# Editing a nanobody against a ricin B lectin domain protein

The target, a ricin B lectin domain-containing protein from Streptosporangiales: MRLCTTLRTTARAAASCAVTAIALTALSAPSAVADTGPPHGGGHGGGHDGGHDGGIVEIQTHADKCFDVAGISAEDRAPIIQFGCDEEVHQRFKIRRLPDGSVAIQTFSGKCLDILHGSPDDGAPLVQFRCHLNPNQRFRFAPASRGRVEIRTLAGKCLDVRGGSLDDGTPIVQFRCHGGANQRFHLASEPWSGM

The starting nanobody, 119 residues long: EVQLVESGGGVVQPGGSLRLSCAASGSISSFNQVAWYRQAPGKQRELVALIRSSGGTYSADSVKGRFTISRVNAKDTVYLQMNSLRPEDTALYYCYMARVVGRDVDTYWGQGTLVTVSS

Modelled complex:
Amino acid sequence: MRLCTTLRTTARAAASCAVTAIALTALSAPSAVADTGPPHGGGHGGGHDGGHDGGIVEIQTHADKCFDVAGISAEDRAPIIQFGCDEEVHQRFKIRRLPDGSVAIQTFSGKCLDILHGSPDDGAPLVQFRCHLNPNQRFRFAPASRGRVEIRTLAGKCLDVRGGSLDDGTPIVQFRCHGGANQRFHLASEPWSGM
Amino acid sequence: EVQLVESGGGVVQPGGSLRLSCAASGSISSFNQVAWYRQAPGKQRELVALIRSSGGTYSADSVKGRFTISRVNAKDTVYLQMNSLRPEDTALYYCYMARVVGRDVDTYWGQGTLVTVSS
């Protein structure tokens, strides 16, 4: 009883040894690293052509739809979904290059795209969250076919339109990279119309 | 200021149906997104369903196929038809509307209507 129960309880506490995550967040918060990264790795739209550093983009999916902050929400944990492109603020993202060569991707509310709970697992949701720039808010662009990019997570996985669906409202998740069309995105530079 | 007032909550048995209404004090035709959220005790508020001015919709996986959002702009009213209710649908349900004004987003929340699903 006590050994088995205690071990299971300690194993959950040790598995929630997000002490690793806490220690990683406290010690490895690389916000102090400046000016070290190359431009976003895709290079597709070309440096200043697309306005990558500080520029505003739509992130277009294989379904010819856009990443979308659901509900036009300004709250933490609002899901990122694919939805028909409408040229509104909740489908526009600011790419912020970080010194280690990764990027943060900022939403209209000033929050960051975030792999929920820092999970390394397939299916972990992409959300917006208060920017802390820990590893679960850092992404890398990798070139893919036809001028598209993969968006790689710290876990070495890819952002993914769940199930390859073409439907509005489909969540964007983290998933093992497999090269499928639902993991290849176009970063379209969109001048802010101010409307 | 637009005010949102929810109604239609109540106590219902599992498998039952309810229709929530959200009446706005002004025109809703200008709102880009209209939605229902819910918050169960001890949980964070979650998006249940939304409908955009273009007619496109989204529903959370937990309610897909059971809940249907609609809007009737002529009545300045939003509805949530809730079918096949389950105990886990018990929550305070909030009406939500958002619109883009220039670079700003105006957001409005109702005070909520309680839905209890219990036998």

All structures and binding outcomes here were computed, not measured. Residues are numbered sequentially along each chain, not by an antibody scheme.

The starting site centered on the target's Ala70–Gly71–Ile72 loop. Binder Leu47 and Leu50 lay against Ala70, Gln33 and Tyr96 hydrogen-bonded to the loop's backbone, and Ala98 and Val105 covered Ile72. Binder Arg45, Arg52 and Asp61 added salt bridges around this patch.

Each step edited the incumbent, the best design so far, and was compared with it. Edits carried forward only where stated.

## Step 1: R52L

With R52L in CDR2, the binder was predicted to bind worse. Arg52 had formed salt bridges with target Asp68 and Asp86 while resting against Phe83. Leucine cannot pair with acids, which probably explains why the variant could not be placed reliably.

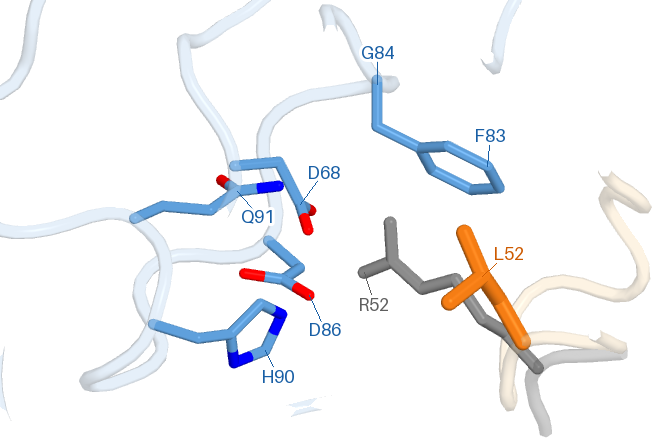
R52L beside target Asp68, Phe83 and Asp86, with the old side chain gray, the new one orange and target residues blue. In every panel, a dashed line is a polar contact in that particular model; the text follows the consensus of the predictions, so the two can differ.

## Step 2: T57I and Y58E

Computed binding went down with the CDR2 pair T57I and Y58E. Thr57 had only grazed the target, whereas Tyr58 lay against target Ile81 and Gly169. No dependable pose emerged. A charge replacing the ring on that nonpolar surface is a plausible cause, though neither edit was tested alone.

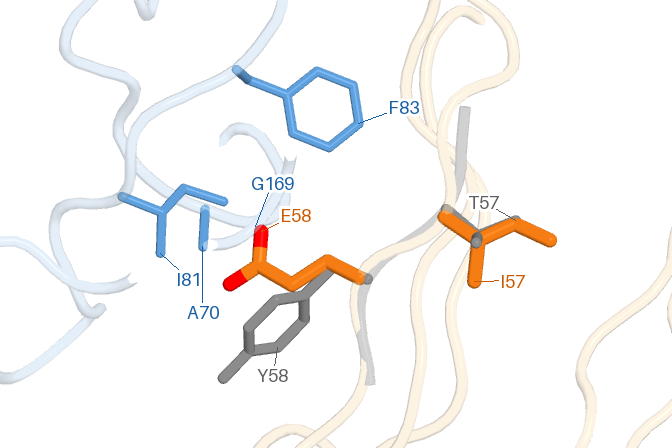
T57I and Y58E with target Ile81, Phe83 and Gly169.

## Step 3: Y58K and R103H

Combining Y58K with R103H in CDR3 gave what was expected to be a weaker binder. Its placement was uncertain too. Arg103 had merely brushed target Gly194, so suspicion falls on losing Tyr58, now swapped for a charge of either sign, although always alongside another edit.

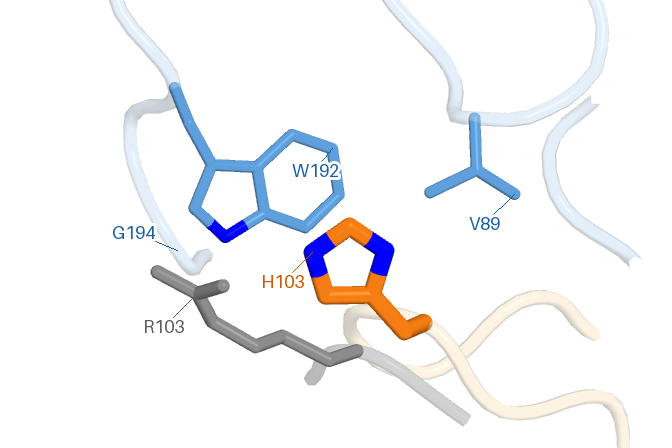
R103H near target Val89, Trp192 and Gly194.

## Step 4: Q33K

The CDR1 edit Q33K was predicted to make the nanobody bind more weakly. Gln33 had nestled against target Gly71 and Ile72, hydrogen-bonding to the Gly71 backbone. Lysine yielded no settled pose, perhaps because this close-fitting spot suits a neutral amide better than a long, charged side chain.

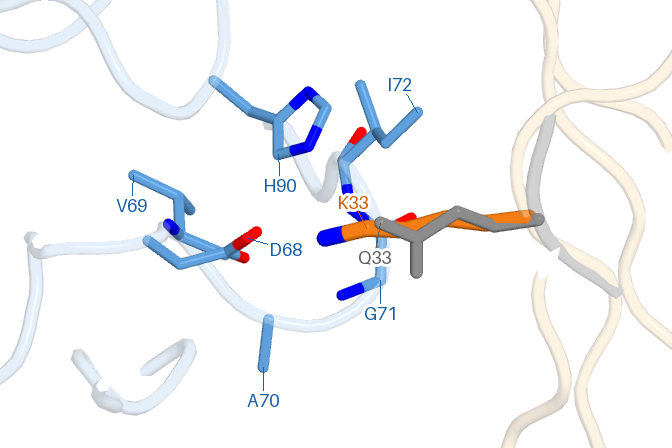
Q33K at target Gly71 and Ile72.

## Step 5: V105M

V105M in CDR3 sent computed binding down. Val105 had sat against target Ile72 and Phe108. Methionine is also hydrophobic, yet the complex became uncertain, suggesting that shape mattered as well.

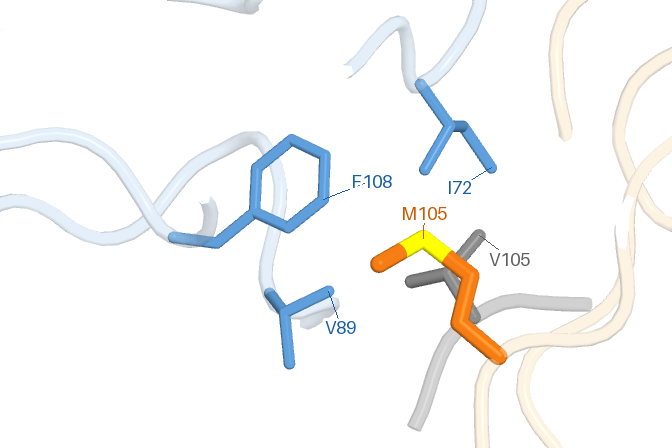
V105M with target Ile72, Val89 and Phe108.

## Step 6: V105W

The V105W variant was predicted to bind worse. It had no trustworthy pose. The bulky indole may not have fitted the space valine occupied beside target Ile72 and Phe108.

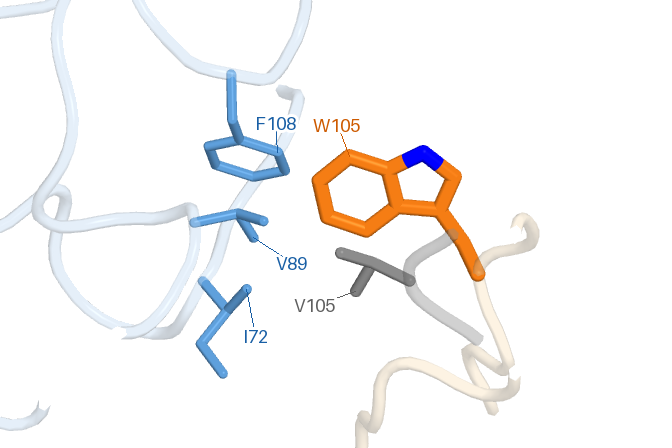
V105W with target Ile72, Val89 and Phe108.

## Step 7: R103K and V105L

With R103K and V105L, the design was expected to be a weaker binder. Again it could not be placed with confidence. Lysine preserved the charge at a peripheral position, making leucine the likelier cause. Like methionine and tryptophan, it is larger than valine and lacks the β-branch that favors an extended backbone.

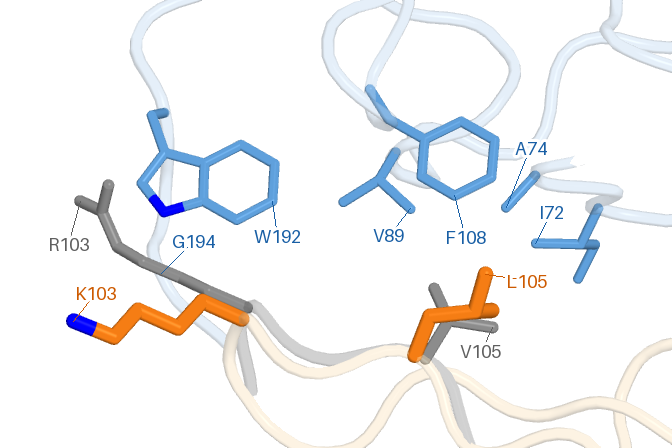
R103K and V105L near target Ile72, Val89, Phe108 and Gly194.

## Step 8: N32Y and Y96W

N32Y in CDR1 and Y96W at the base of CDR3 brought computed binding down. Asn32 had lightly touched target Ile72 and Glu88, and Tyr96 had hydrogen-bonded to the backbone of Gly71 and Ile72. The pose became unreliable. Either enlargement could have crowded the target loop.

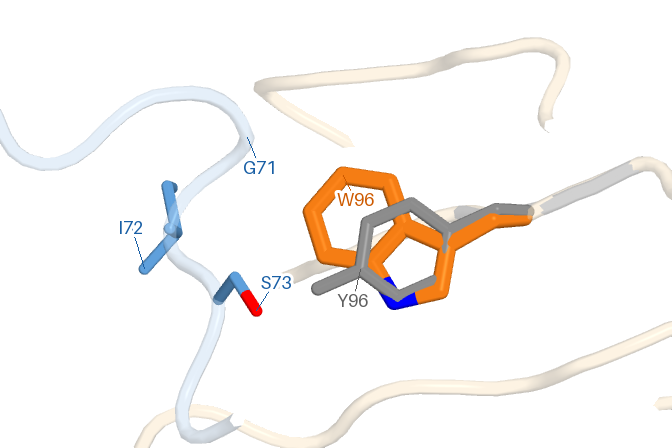
Y96W beside target Gly71, Ile72 and Ser73.

## Step 9: G102K and D104N

With G102K and D104N in CDR3, the nanobody was predicted to bind better, and it became the incumbent. Asn104 settled against target Thr10, where aspartate had made no steady contact; Lys102 held none. Binder Leu47 reached target Pro79 and Tyr96 leaned on Gly71, but Tyr96's hydrogen bond to Ile72 and Ala98's contact with it disappeared. These mixed changes do not show which edit helped.

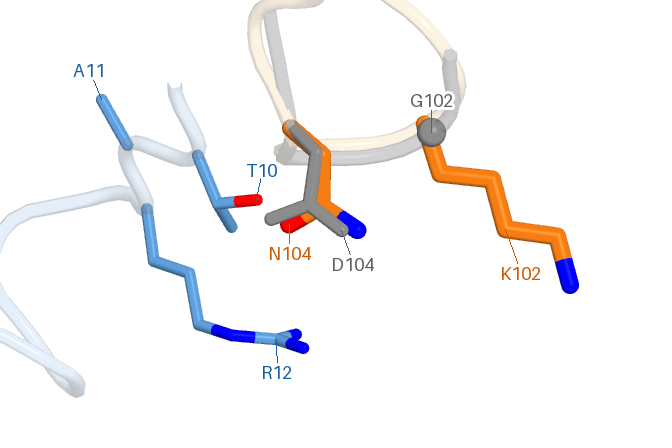
G102K and D104N with target Thr10, Ala11 and Arg12.

## Step 10: L50M

L50M in CDR2 was predicted to make the design bind more tightly and was kept. Leu50 had been resting on target Gly71. In a shifted pose, Met50 spanned Ala70 and Phe83, binder Leu47 returned from Pro79 to Ala70, and Tyr96 traded its Gly71 contact for the Ile72 hydrogen bond. Methionine's flexible reach probably suited this shallow hydrophobic patch.

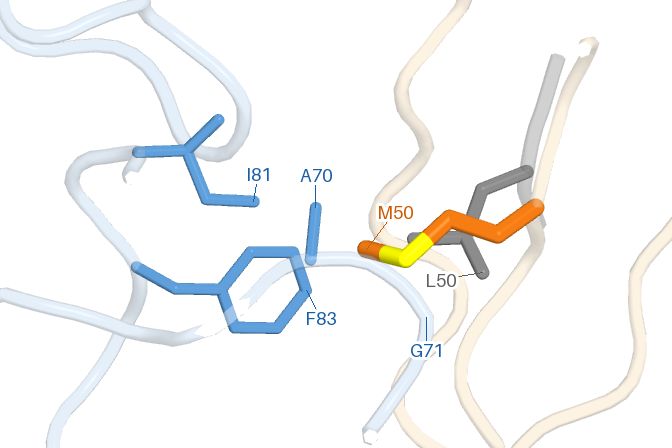
L50M among target Ala70, Gly71, Ile81 and Phe83.

## Step 11: T107A

Computed binding went down with T107A in CDR3. Thr107 had held no steady contact, while Ala107 made a main-chain hydrogen bond with target Thr9. The pose moved: binder Arg52 gained a salt bridge to target Asp86 and Trp109 met Glu75, while Val100 left Ile72. The contacts do not clearly explain the decline.

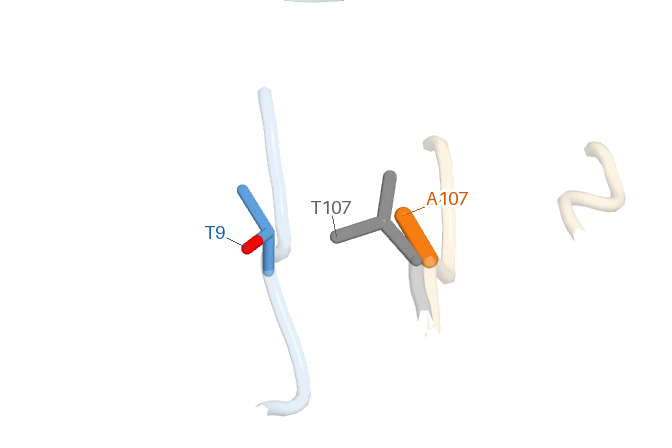
T107A beside target Thr9.

## Step 12: R52L and T57L

The variant carrying R52L and T57L was expected to be a far weaker binder. No credible pose remained. Thr57 had been marginal, whereas Arg52 had paired with target Asp68 and lain against Phe83. As in step 1, removing the arginine is the likely cause.

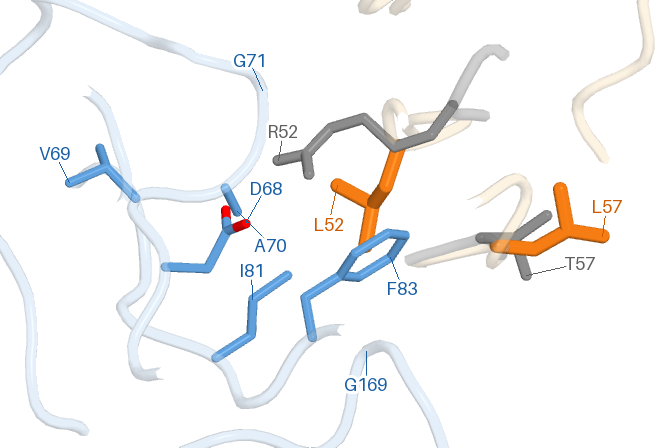
R52L and T57L near target Asp68, Phe83 and Gly169.

## Step 13: R52S

With R52S alone, the nanobody was predicted to bind much worse. Serine still touched target Phe83, but the Asp68 salt bridge was gone. The shifted pose brought binder Asn32 and Gln33 new contacts with target Ile72 and paired Asp106 with target Arg8. Apparently none made up for the arginine.

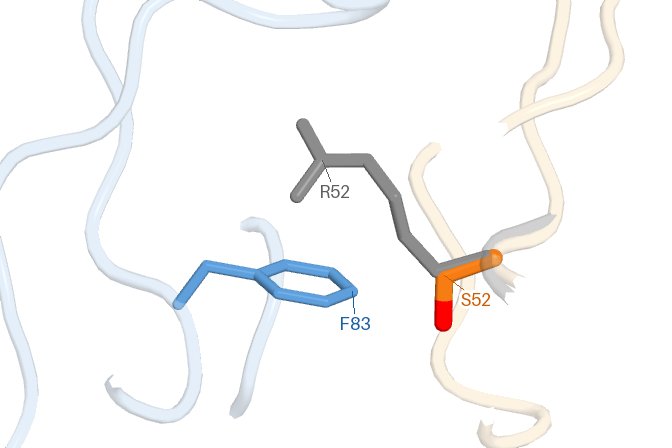
R52S next to target Phe83.

## Step 14: G56R

G56R in CDR2 drove computed binding sharply down. Gly56 had just skimmed target Phe83 and Asp168. Arginine lay against the former and formed a salt bridge with the latter, but approached the like-charged target Lys65. As the pose shifted, binder Arg52 reached target Ile72 and His90, while Arg45 lost Glu75, Met50 lost Ala70 and Tyr58 lost Pro79. Repulsion and displacement probably outweighed the new contacts.

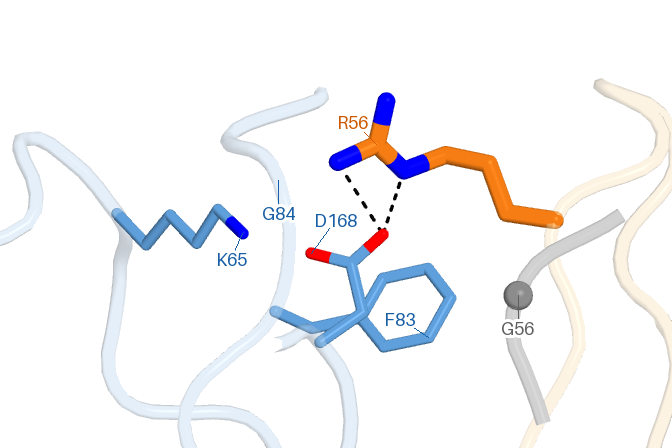
G56R with target Lys65, Phe83 and Asp168.

## Step 15: R103F

R103F gave what was expected to be a stronger binder, and it became the incumbent. Arginine had grazed target Val89, and phenylalanine did little more, brushing Val89 and Gly194. The pose adjusted, and binder Gln33 gained a hydrogen bond to the target's Ile72 backbone. Any benefit may have been indirect, since the ring's own contacts explain little.

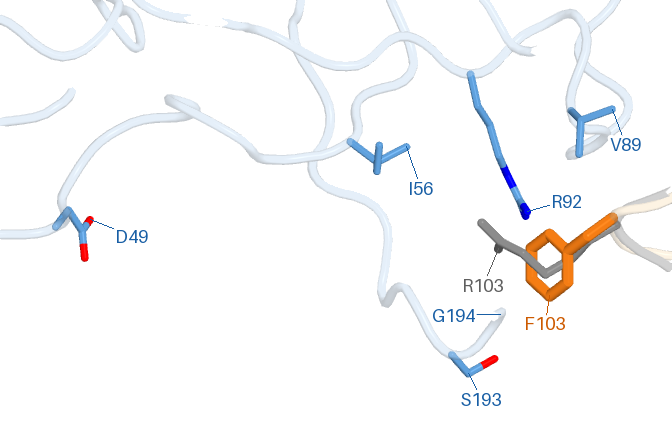
R103F near target Val89, Ser193 and Gly194.

## Step 16: Y96N and K102G

With Y96N and K102G, the design was predicted to bind far more tightly, and both were kept. Asn96 made no steady contact, giving up tyrosine's hydrogen bond to the target's Ile72 backbone, and binder Gln33 lost its bond there too. The restored Gly102, like the lysine, only brushed target Val89. Contacts do not account for the gain. Less bulk at 96 or more flexibility at 102 may have helped CDR3 settle, but the edits were not separated.

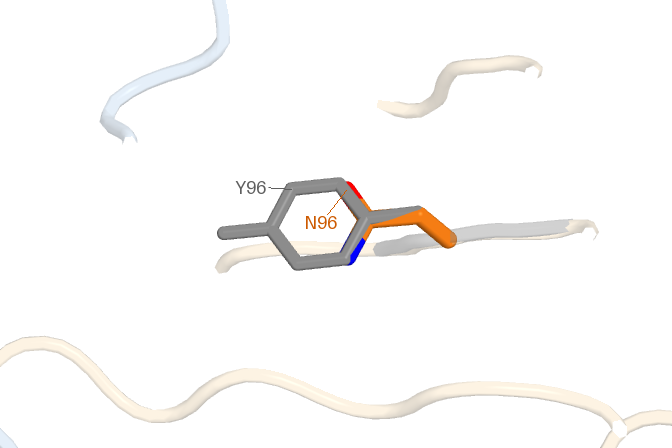
Y96N, with no target residue near enough to be drawn.

## Step 17: R52Q and Y108G

Computed binding went down steeply with R52Q and the CDR3 edit Y108G. Gln52 stayed against target Phe83 and hydrogen-bonded to Asp86, but lost arginine's Asp68 salt bridge and Ile72 contact. Gly108 gave up tyrosine's contact with target Arg8. Binder Met50 also left Ala70, and Phe103 left Val89. Both edits may have contributed, though the result matches every other replacement of Arg52.

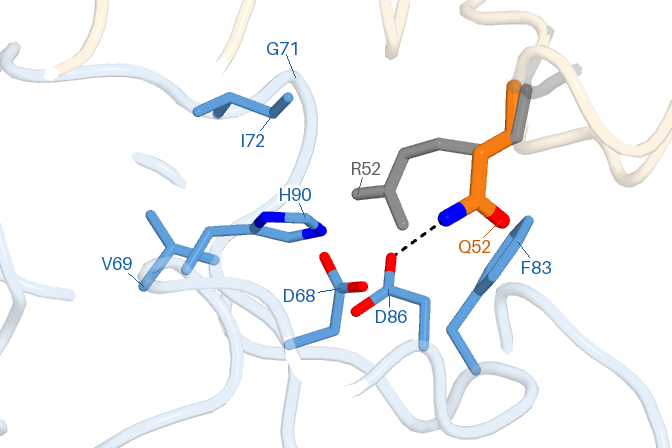
R52Q with target Asp68, Ile72, Phe83 and Asp86.

## Step 18: F103R and N104D

Reverting two positions with F103R and N104D left computed binding about the same, and the incumbent stood. Phe103 had by now come to rest on target Val89, with a main-chain hydrogen bond to Ala13; arginine only skimmed that area. Asp104 touched target Thr10 as asparagine had. In this background, the pair apparently mattered little.

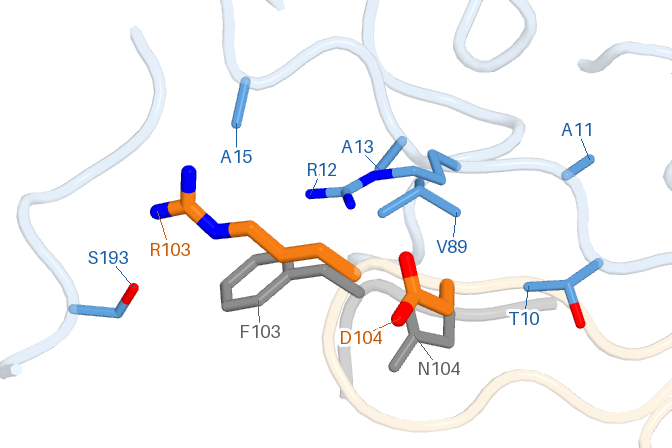
F103R and N104D with target Thr10, Ala13 and Val89.

## The final design

The best design overall came from step 16: EVQLVESGGGVVQPGGSLRLSCAASGSISSFNQVAWYRQAPGKQRELVAMIRSSGGTYSADSVKGRFTISRVNAKDTVYLQMNSLRPEDTALYYCNMARVVGFNVDTYWGQGTLVTVSS

It differed from the start by L50M, Y96N, R103F and D104N, and was predicted to bind far better, with a confidently modelled interface. Its CDR3 ran along the target's N-terminal strand, with binder Phe103, Val105 and Thr107 making main-chain hydrogen bonds to target Ala13, Ala11 and Thr9, respectively.

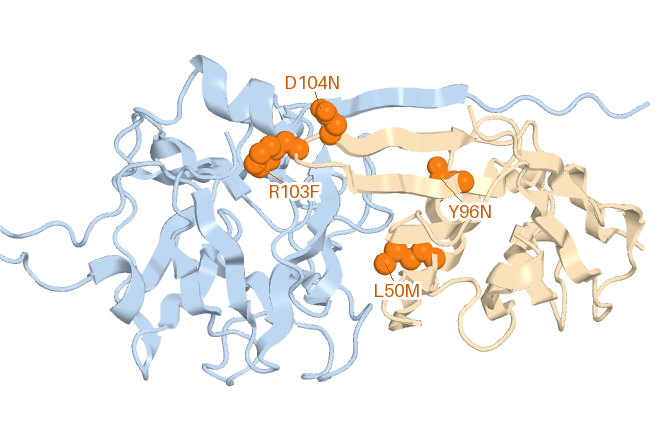
The final complex, with the target pale blue, the binder pale orange and side chains that differ from the start as orange spheres.

## What this target wants

The predictions favored arginine at binder position 52, pairing with target Asp68 and lying against Phe83. They also favored a neutral Gln33 at the target's Gly71 backbone, a compact Val105 against Ile72 and Phe108, and a flexible, hydrophobic Met50 across Ala70 and Phe83. Evidence from paired edits pointed to keeping aromatic Tyr58 over target Ile81, keeping Tyr108 against target Arg8, and combining a small Asn96 with Gly102.

Binder Arg45, Asp61 and Asp106 completed the modelled interface with salt bridges to target Glu75, Arg162 and Arg8, but were never edited. Positions 103 and 104 looked tolerant in the final background.

The predictions disfavored neutral residues at binder position 52, charges at 33 and probably 58, larger side chains at 105, alanine at 107, and arginine at 56 near target Lys65. A new contact did not by itself mean better computed binding.